# Tuning an antibody interface against an EthD domain protein

The target is an EthD domain-containing protein from Actinomycetes.

Target sequence, possibly one domain of the protein: MIKYIALYKRPADAEDFDEKYFGSHLPLIDRTPGLLRQEVAHVTRTYVPGFLGDAEPYLIAELYFESEAAMKAAFKSPEWQAGGANLTEIGGMDLVAMFAAEIKEEL

Starting antibody Fv, numbered sequentially along each chain: VH: QITLKESGPTLVKPTQTLTLTCTFSGFSLDEEGVYVSWIRQPPGKALEWLASIDWDDDKYNNPSLKSRLTVTKDTSKNQVVLTMTNMDPVDTATYYCARVDFIFNFFPIFTVWGQGTLVTVSS VL: DIQMTQSPSSLSTSVGDRVTITCRASQGILVLLAWYQQKPGKAPKLLIYAARRLQSGVASRFSGSGSGTDFTFTISSLQPEDVATYFCQQYKNYPWTFGQGTKLEIK

Folding the sequences together gives this model.
Amino acid sequence: MIKYIALYKRPADAEDFDEKYFGSHLPLIDRTPGLLRQEVAHVTRTYVPGFLGDAEPYLIAELYFESEAAMKAAFKSPEWQAGGANLTEIGGMDLVAMFAAEIKEEL
Amino acid sequence: QITLKESGPTLVKPTQTLTLTCTFSGFSLDEEGVYVSWIRQPPGKALEWLASIDWDDDKYNNPSLKSRLTVTKDTSKNQVVLTMTNMDPVDTATYYCARVDFIFNFFPIFTVWGQGTLVTVSS
Amino acid sequence: DIQMTQSPSSLSTSVGDRVTITCRASQGILVLLAWYQQKPGKAPKLLIYAARRLQSGVASRFSGSGSGTDFTFTISSLQPEDVATYFCQQYKNYPWTFGQGTKLEIK
Repeated sequence: MIKYIALYKRPADAEDFDEKYFGSHLPLIDRTPGLLRQEVAHVTRTYVPGFLGDAEPYLIAELYFESEAAMKAAFKSPEWQAGGANLTEIGGMDLVAMFAAEIKEEL
Repeated sequence: QITLKESGPTLVKPTQTLTLTCTFSGFSLDEEGVYVSWIRQPPGKALEWLASIDWDDDKYNNPSLKSRLTVTKDTSKNQVVLTMTNMDPVDTATYYCARVDFIFNFFPIFTVWGQGTLVTVSS
Repeated sequence: DIQMTQSPSSLSTSVGDRVTITCRASQGILVLLAWYQQKPGKAPKLLIYAARRLQSGVASRFSGSGSGTDFTFTISSLQPEDVATYFCQQYKNYPWTFGQGTKLEIK
């Protein structure tokens, strides 16, 4: 199983960003073919400040796919593209770092 | 440094089949998130996207030309080949190949273009 | 197919002037639009993607704006090296389509 992780810095207007993220972005991403589920969380505390440089994480999105092949196919979809366009419109593309990770152990 | 170069005939007769080769360096078409595309520009007219082939060997053709176009790749030679059947004088154009990248995994963008090759279709 | 209508078709202006080029899509394309520069005898060069995001290494005098159907490309202060043809391209739907281009010259 593959996990796609989006890590966001704190936006200038967090209330406005959250309204747009949860109101428009999240539903668009949810339409992505092959997406098993998504988990979105606010960061409540940074335990090792400065480890990621000057960036302070604000919000973490975790997207689950069956395989790397399923995730790559999803990136080709018009639904995924619409999610990216929306993320740009709401200012999220200036705040985000993205990673792919393979789940080795499920407890 | 990433480069692409188009090669093939510069003069083709009506009804003949055009075969163009895009030879590239500085990347492999096995790299995830990379396409190679063919685009043409008739003299004095807009650019027209023709076809693409991606790292998974998936192929995309302009519907208006679908039956005439074949795109293939040879990853070992760093080449992509366009074949276009039943050429007509209206197909006279400069033909480009270009690399497409998924910027931020969202935006498929023509990031690097070849210099282009003029193909004239004439009796 | 999504038709891209670009204007003006040609423009002649002076060094230091502000240049504005417009592009209109026949249907909504969100922010899924790129701008390219093609200098005489050279390959096209990507300047802007996602309607407004500057490609790495591109001079800050270039900018883009718009969403939906109406898009604007701007050069804030024209330089001699900016003599080129500029064109927009939508990548929302296949087939990807281009504007006819704007030929920019210096008086």

Every structure here, and every gain, loss or lack of change in binding, is computed rather than measured.

## Around target Met93 and Gln81

Trial 1, heavy-chain Phe107→Asp + light-chain Arg53→Phe, is expected to reduce affinity sharply. In the starting design, Phe107 rests against target Gly84 and Met93, while Arg53 lies along target Thr88 and Met93 and forms a salt bridge with Asp94. The variant cannot be placed reliably on the target. Putting a carboxylate beside a hydrophobic methionine is plausibly costly, though this trial does not separate the two changes.

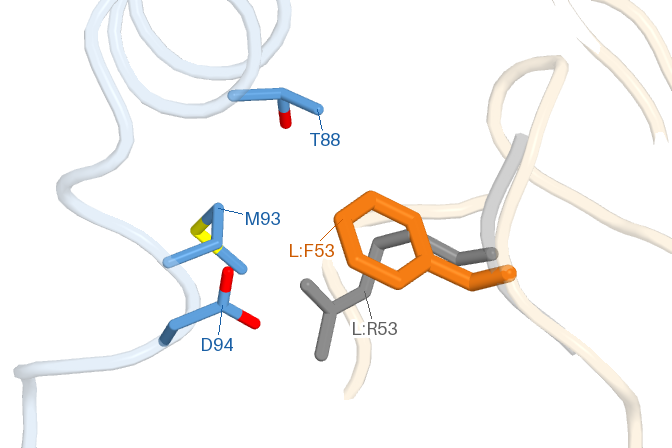
Light-chain Arg53→Phe, overlaid on the earlier design's pose, with the old side chain in gray, the new one in orange, and target Thr88, Met93 and Asp94 in blue. Throughout, dashed lines are the polar contacts of just the one model drawn; the description keeps to bonds found in a majority of the models.

Trial 2 makes light-chain Leu32→Asp, and predicted binding is improved. The leucine sits against target Gln81 and Ala85, which the aspartate only grazes. Elsewhere, heavy-chain Tyr35 gains contact with target Lys76, and heavy-chain Trp55 with target Lys72. A polar side chain may suit the glutamine's surroundings, but the local contacts alone do not explain the gain. This variant becomes the parent sequence, the running best on which further changes are made.

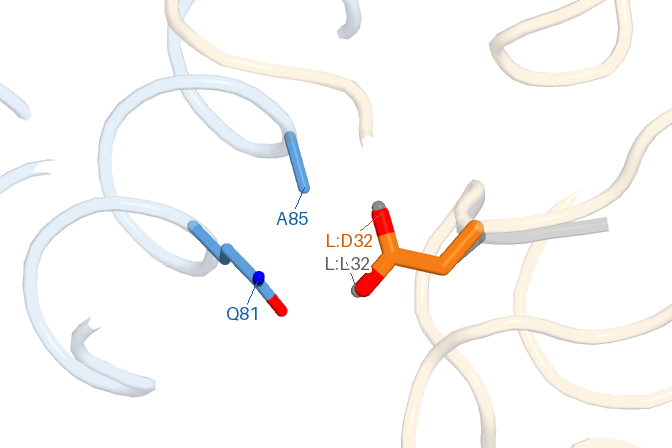
Light-chain Leu32→Asp beside target Gln81 and Ala85.

## The heavy-chain CDR3 loop and its neighbors

In trial 3, heavy-chain Asp56→Gly + Phe106→Met is strongly disfavored by the calculation. In the parent sequence, Asp56 pairs with the charge of target Lys76, and Phe106 nestles among target Trp80, Gly84, Leu87 and Met93. No dependable model of the new complex emerges. Glycine cannot form the salt bridge, and methionine replaces a rigid ring with a flexible chain, so either change could be responsible.

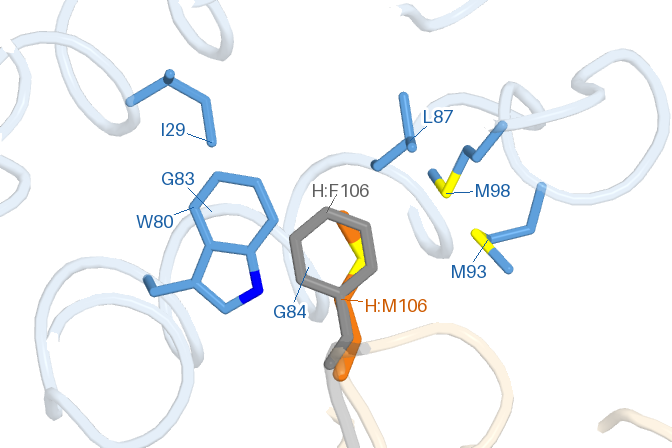
Heavy-chain Phe106→Met among target residues including Trp80, Gly84, Leu87 and Met93.

Trial 4 combines heavy-chain Pro108→Ile + light-chain Tyr91→Phe, and predicted binding is greatly reduced. Both original residues only brush target Gln81, and the variant's position is uncertain, so contacts give little explanation. Proline restricts the backbone and tyrosine has a hydroxyl that phenylalanine lacks. Either feature might help hold the binding loops in shape.

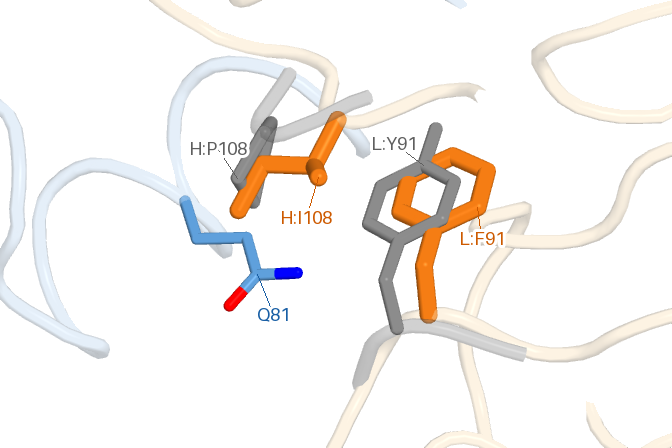
Heavy-chain Pro108→Ile and light-chain Tyr91→Phe near target Gln81.

With heavy-chain Phe104→Leu + Phe106→Tyr, trial 5 is expected to reduce affinity by a wide margin. Phe104 covers target Met93 and Met98, next to the largely nonpolar patch occupied by Phe106. Both changes look conservative, yet the calculation finds no convincing bound arrangement. The added hydroxyl may fit poorly near target Trp80 and Leu87, although a contribution from the leucine cannot be excluded.

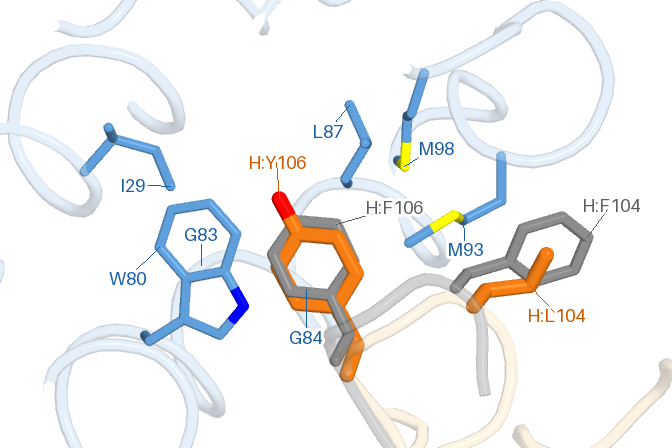
Heavy-chain Phe104→Leu + Phe106→Tyr, with target residues including Trp80, Leu87, Met93 and Met98.

Trial 6 tests heavy-chain Phe106→Tyr + light-chain Ala50→Tyr, which the calculation heavily disfavors. Ala50 lies just within reach of target Thr88, where a large ring might be crowded, and Phe106 again acquires a hydroxyl at its nonpolar site. The new contacts cannot be assigned with confidence. Two large losses now share Tyr106, which casts suspicion on it without isolating its effect.

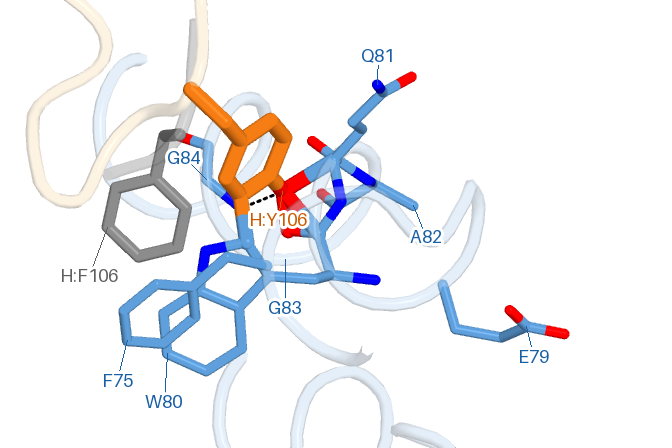
Heavy-chain Phe106→Tyr with target Phe75 and the stretch from Glu79 to Gly84.

Light-chain Tyr91→Arg is the only change in trial 7, and predicted binding falls steeply. The tyrosine makes just a glancing contact with target Gln81, yet the arginine variant has no trustworthy placement. Since direct contact explains so little, the ring may matter for supporting the neighboring loops, a job that a flexible, charged side chain would do poorly.

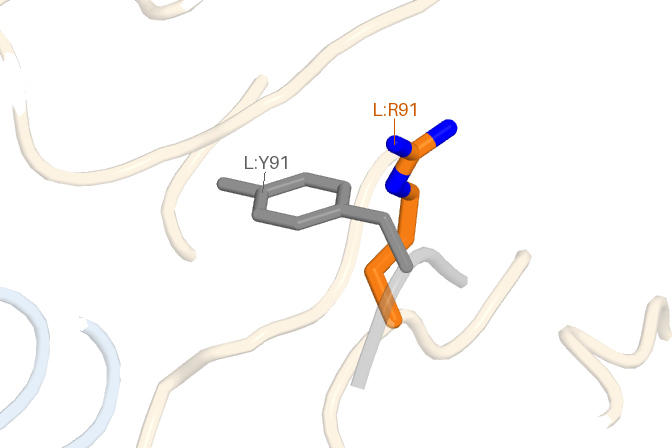
Light-chain Tyr91→Arg, with no target residue close enough to be drawn.

Trial 8, heavy-chain Trp55→Asp + Phe106→Glu, is expected to weaken binding greatly. Trp55 lies against target Lys72 and Lys76, and Phe106 against the patch around target Trp80 and Met93. An acid beside lysines might seem attractive, but the model does not settle on a complex. Both changes give up aromatic surface, and burying a glutamate would probably add the cost of stripping water from its charge.

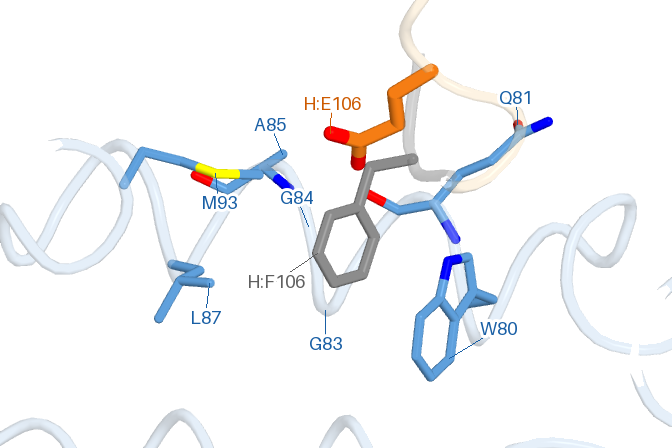
Heavy-chain Phe106→Glu among target residues including Trp80, Gly84, Leu87 and Met93.

## The CDR2 loops at target Asp94 and Lys76

Trial 9 introduces light-chain Arg53→Phe + Gln55→His and is expected to enhance affinity. Phe53 gives up the salt bridge to target Asp94 but lies against both Thr88 and Met93, while neighboring light-chain Arg52 takes over the pairing with Asp94. Position 55 has no lasting target contact before or after, and heavy-chain Phe106 loses touch with target Leu87.

The loop seems to gain nonpolar packing while keeping a charge pair, though His55 may also contribute. The result points to heavy-chain Asp107 as the likelier problem in trial 1. Both new changes join light-chain Asp32 in the parent sequence.

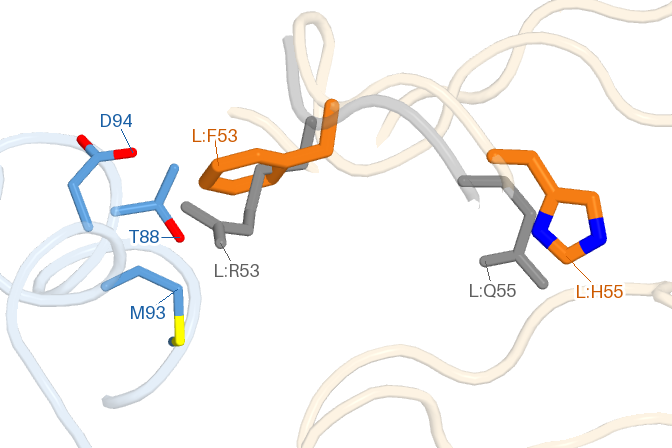
Light-chain Arg53→Phe + Gln55→His, shown with target Thr88, Met93 and Asp94.

For heavy-chain Trp55→Gln + Pro108→Asn in trial 10, predicted binding is much reduced. Where tryptophan spans target Lys72 and Lys76, glutamine only skims Lys72. Asn108, like the proline, hardly reaches target Gln81. Heavy-chain Phe102 also loses its contact with target Lys76, and light-chain Asp32 loses the hydrogen bond and packing it now has with Gln81 in the parent sequence. A new salt bridge from heavy-chain Asp56 to target Lys72, and contact between heavy-chain Phe106 and target Met98, apparently do not compensate.

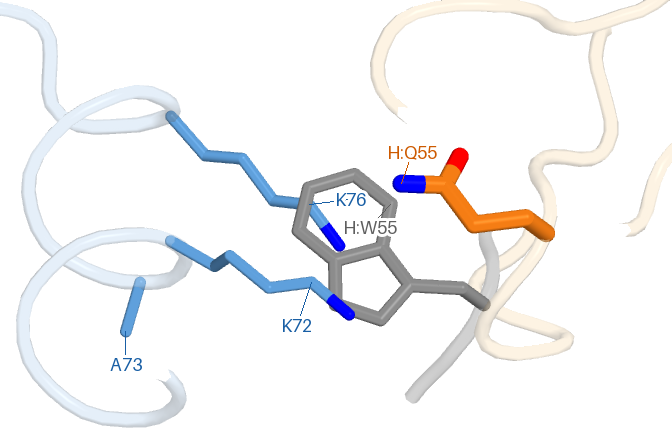
Heavy-chain Trp55→Gln beside target Lys72, Ala73 and Lys76.

Trial 11, heavy-chain Asp56→Gln, leaves predicted binding essentially unchanged. A hydrogen bond to target Lys76 replaces the salt bridge, while light-chain Asp32 and Tyr91 lose their hydrogen bonds to target Gln81. A neutral polar group may suffice here because heavy-chain Asp54 and Asp58 remain available to balance the lysine. The parent sequence keeps Asp56.

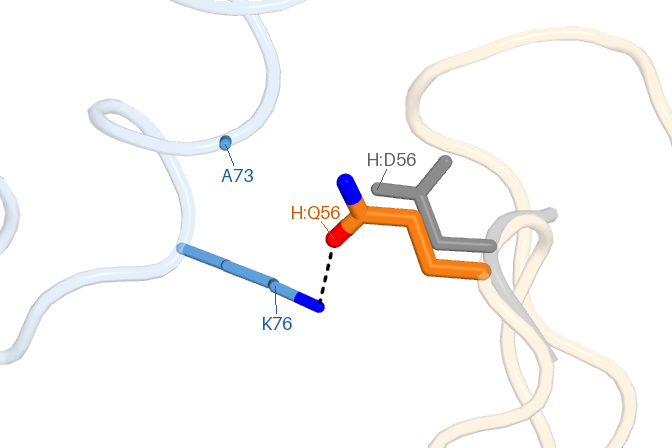
Heavy-chain Asp56→Gln near target Ala73 and Lys76.

## The light chain along the target's Gln81 helix

Light-chain Asp32→Leu + Phe53→Lys, in trial 12, is strongly disfavored by the calculation. The restored leucine touches target Ala85 but cannot make the aspartate's hydrogen bond to Gln81, and light-chain Tyr91 loses its backbone bond to the same residue. Lys53 trades the ring's packing against target Thr88 and Met93 for a salt bridge with Asp94, which light-chain Arg52 gives up. That charge pair therefore seems merely to move, at the expense of packing. Gains elsewhere, including a salt bridge from heavy-chain Glu32 to target Lys72, do not appear to offset the losses.

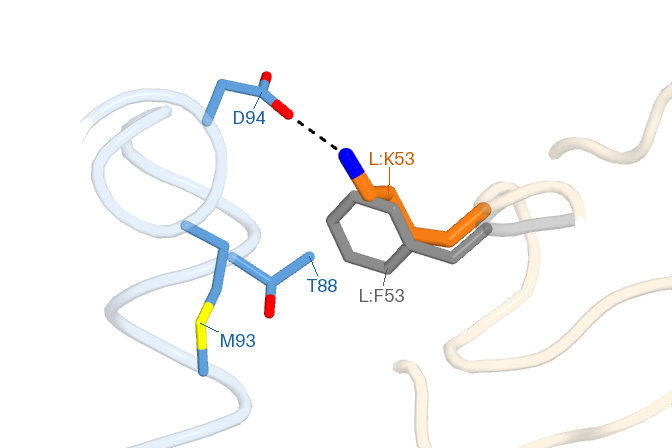
Light-chain Phe53→Lys beside target Thr88, Met93 and Asp94.

Trial 13, light-chain Asp32→Lys, is expected to reduce affinity severely. The aspartate lies against target Gln81 and hydrogen-bonds to it, whereas the lysine variant yields no reliable complex. Lysine is longer, oppositely charged and unable to accept a hydrogen bond, and any of these might make it a poor fit.

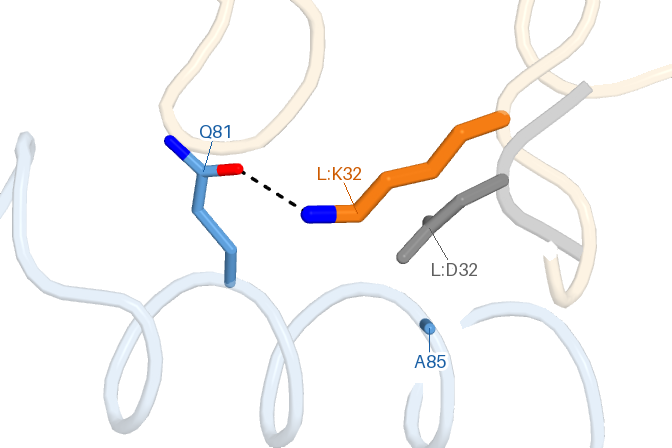
Light-chain Asp32→Lys near target Gln81 and Ala85.

## From target Phe75 to Met98

Trial 14 pairs heavy-chain Phe104→Lys + light-chain Tyr94→Arg, and the calculation favors it. Phe104 contacts target Met93 and Met98, while the lysine keeps only Met93. Light-chain position 94 has no persistent target contact with either side chain. Lysine's hydrocarbon stem may lie along the methionine with its charge in water, but the contacts do not explain the gain or show which change produces it. Both enter the parent sequence.

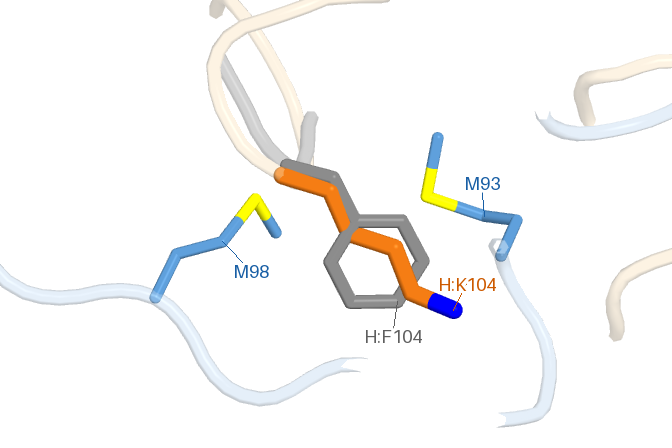
Heavy-chain Phe104→Lys with target Met93 and Met98.

With heavy-chain Phe102→Met + light-chain Arg52→Ser in trial 15, predicted binding is reduced. Phe102 leans on target Lys76, whereas methionine only brushes Phe75. Arg52 forms a salt bridge with target Asp94 and a hydrogen bond to the backbone of Thr88, and the much shorter serine keeps neither. Either loss could account for the result.

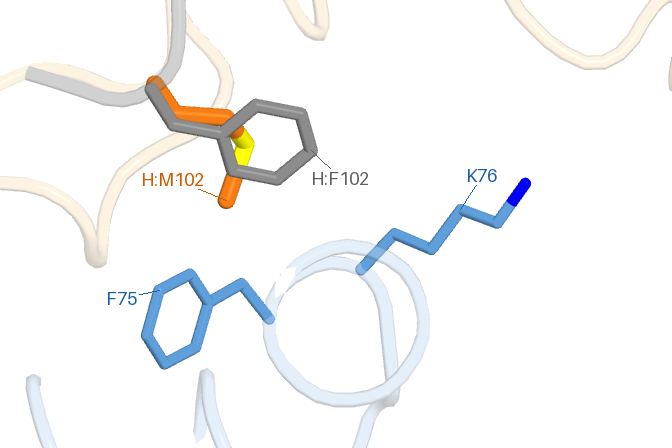
Heavy-chain Phe102→Met beside target Phe75 and Lys76.

## Beside target Ala85 and Thr88

Trial 16, light-chain Ala50→Arg + Arg52→Ile, is heavily disfavored by the calculation. The small alanine at the edge of target Thr88 becomes bulky and charged, and isoleucine cannot reproduce Arg52's polar contacts with target Thr88 and Asp94. The variant's placement is too uncertain to interpret, but an arginine two positions away does not seem to substitute for Arg52.

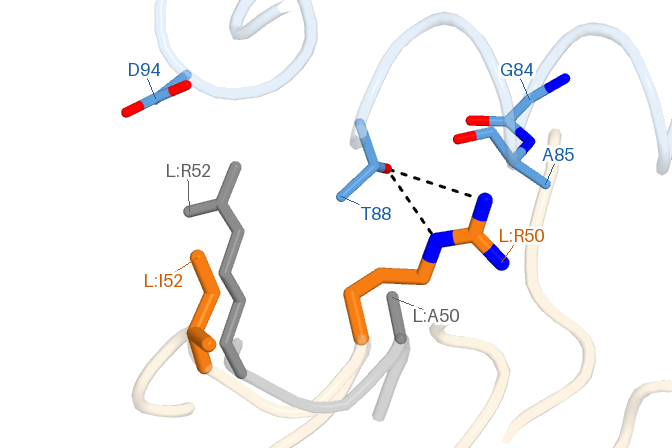
Light-chain Ala50→Arg + Arg52→Ile with target Gly84, Ala85, Thr88 and Asp94.

In trial 17, light-chain Val31→Ile + Asp32→Ser is expected to reduce affinity. Isoleucine keeps the valine's contacts with target Ala85 and Thr88, but serine loses the aspartate's hydrogen bond to Gln81. Hydrogen bonds from light-chain Arg52 and Tyr91 also disappear, while heavy-chain Phe102 gains contact with target Phe75. The serine is the likelier cause, which suggests that polarity alone is not enough at position 32.

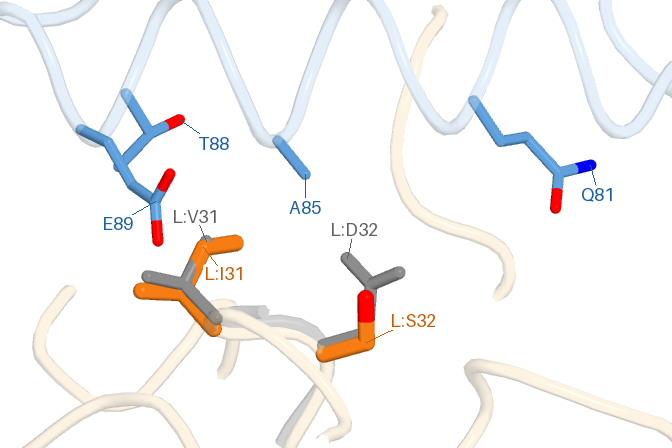
Light-chain Val31→Ile + Asp32→Ser beside target Gln81, Ala85, Thr88 and Glu89.

## The whole interface

The best design is the one from trial 14, with predicted binding greatly improved over the start. It carries heavy-chain Phe104→Lys and light-chain Leu32→Asp + Arg53→Phe + Gln55→His + Tyr94→Arg, and its interface is modelled with confidence.

Final sequence: VH: QITLKESGPTLVKPTQTLTLTCTFSGFSLDEEGVYVSWIRQPPGKALEWLASIDWDDDKYNNPSLKSRLTVTKDTSKNQVVLTMTNMDPVDTATYYCARVDFIKNFFPIFTVWGQGTLVTVSS VL: DIQMTQSPSSLSTSVGDRVTITCRASQGILVDLAWYQQKPGKAPKLLIYAARFLHSGVASRFSGSGSGTDFTFTISSLQPEDVATYFCQQYKNRPWTFGQGTKLEIK

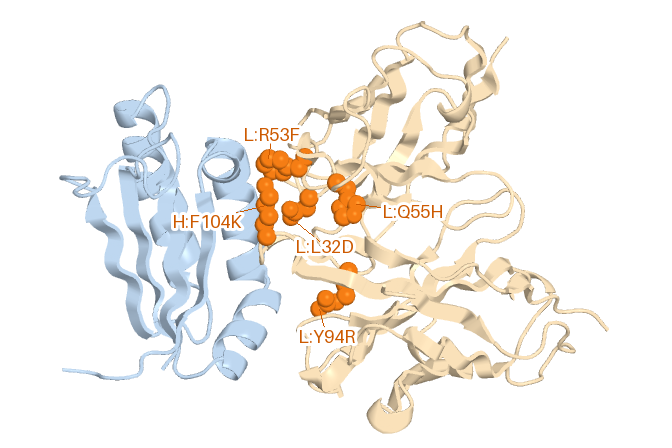
The final complex, with the target in pale blue, the binder in pale orange, and the side chains that differ from the start as orange spheres.

The predictions favor a nonpolar center, with heavy-chain Phe106 against target Trp80, Gly84 and Met93, and heavy-chain Phe107 also on Met93. Every variant that replaces either ring fares much worse, though always with a second change. Neighboring heavy-chain Asn105, never varied, hydrogen-bonds to target Tyr4 and Trp80, while position 104 accepts a lysine. Around target Lys76, the favored arrangement combines the rings of heavy-chain Trp55 and Phe102 with the acids Asp54, Asp56 and Asp58, and glutamine serves about as well at 56.

On the light chain, the calculation prefers aspartate at 32 as a hydrogen-bond partner for target Gln81, phenylalanine at 53 over target Thr88 and Met93, and arginine at 52 to pair with target Asp94. It argues against leucine or lysine at light-chain 32, arginine at light-chain 91, and charges or hydroxyls in the nonpolar center. It also suggests caution with light-chain Ala50 and heavy-chain Pro108, whose contacts are modest but whose replacements all appear in strongly disfavored variants.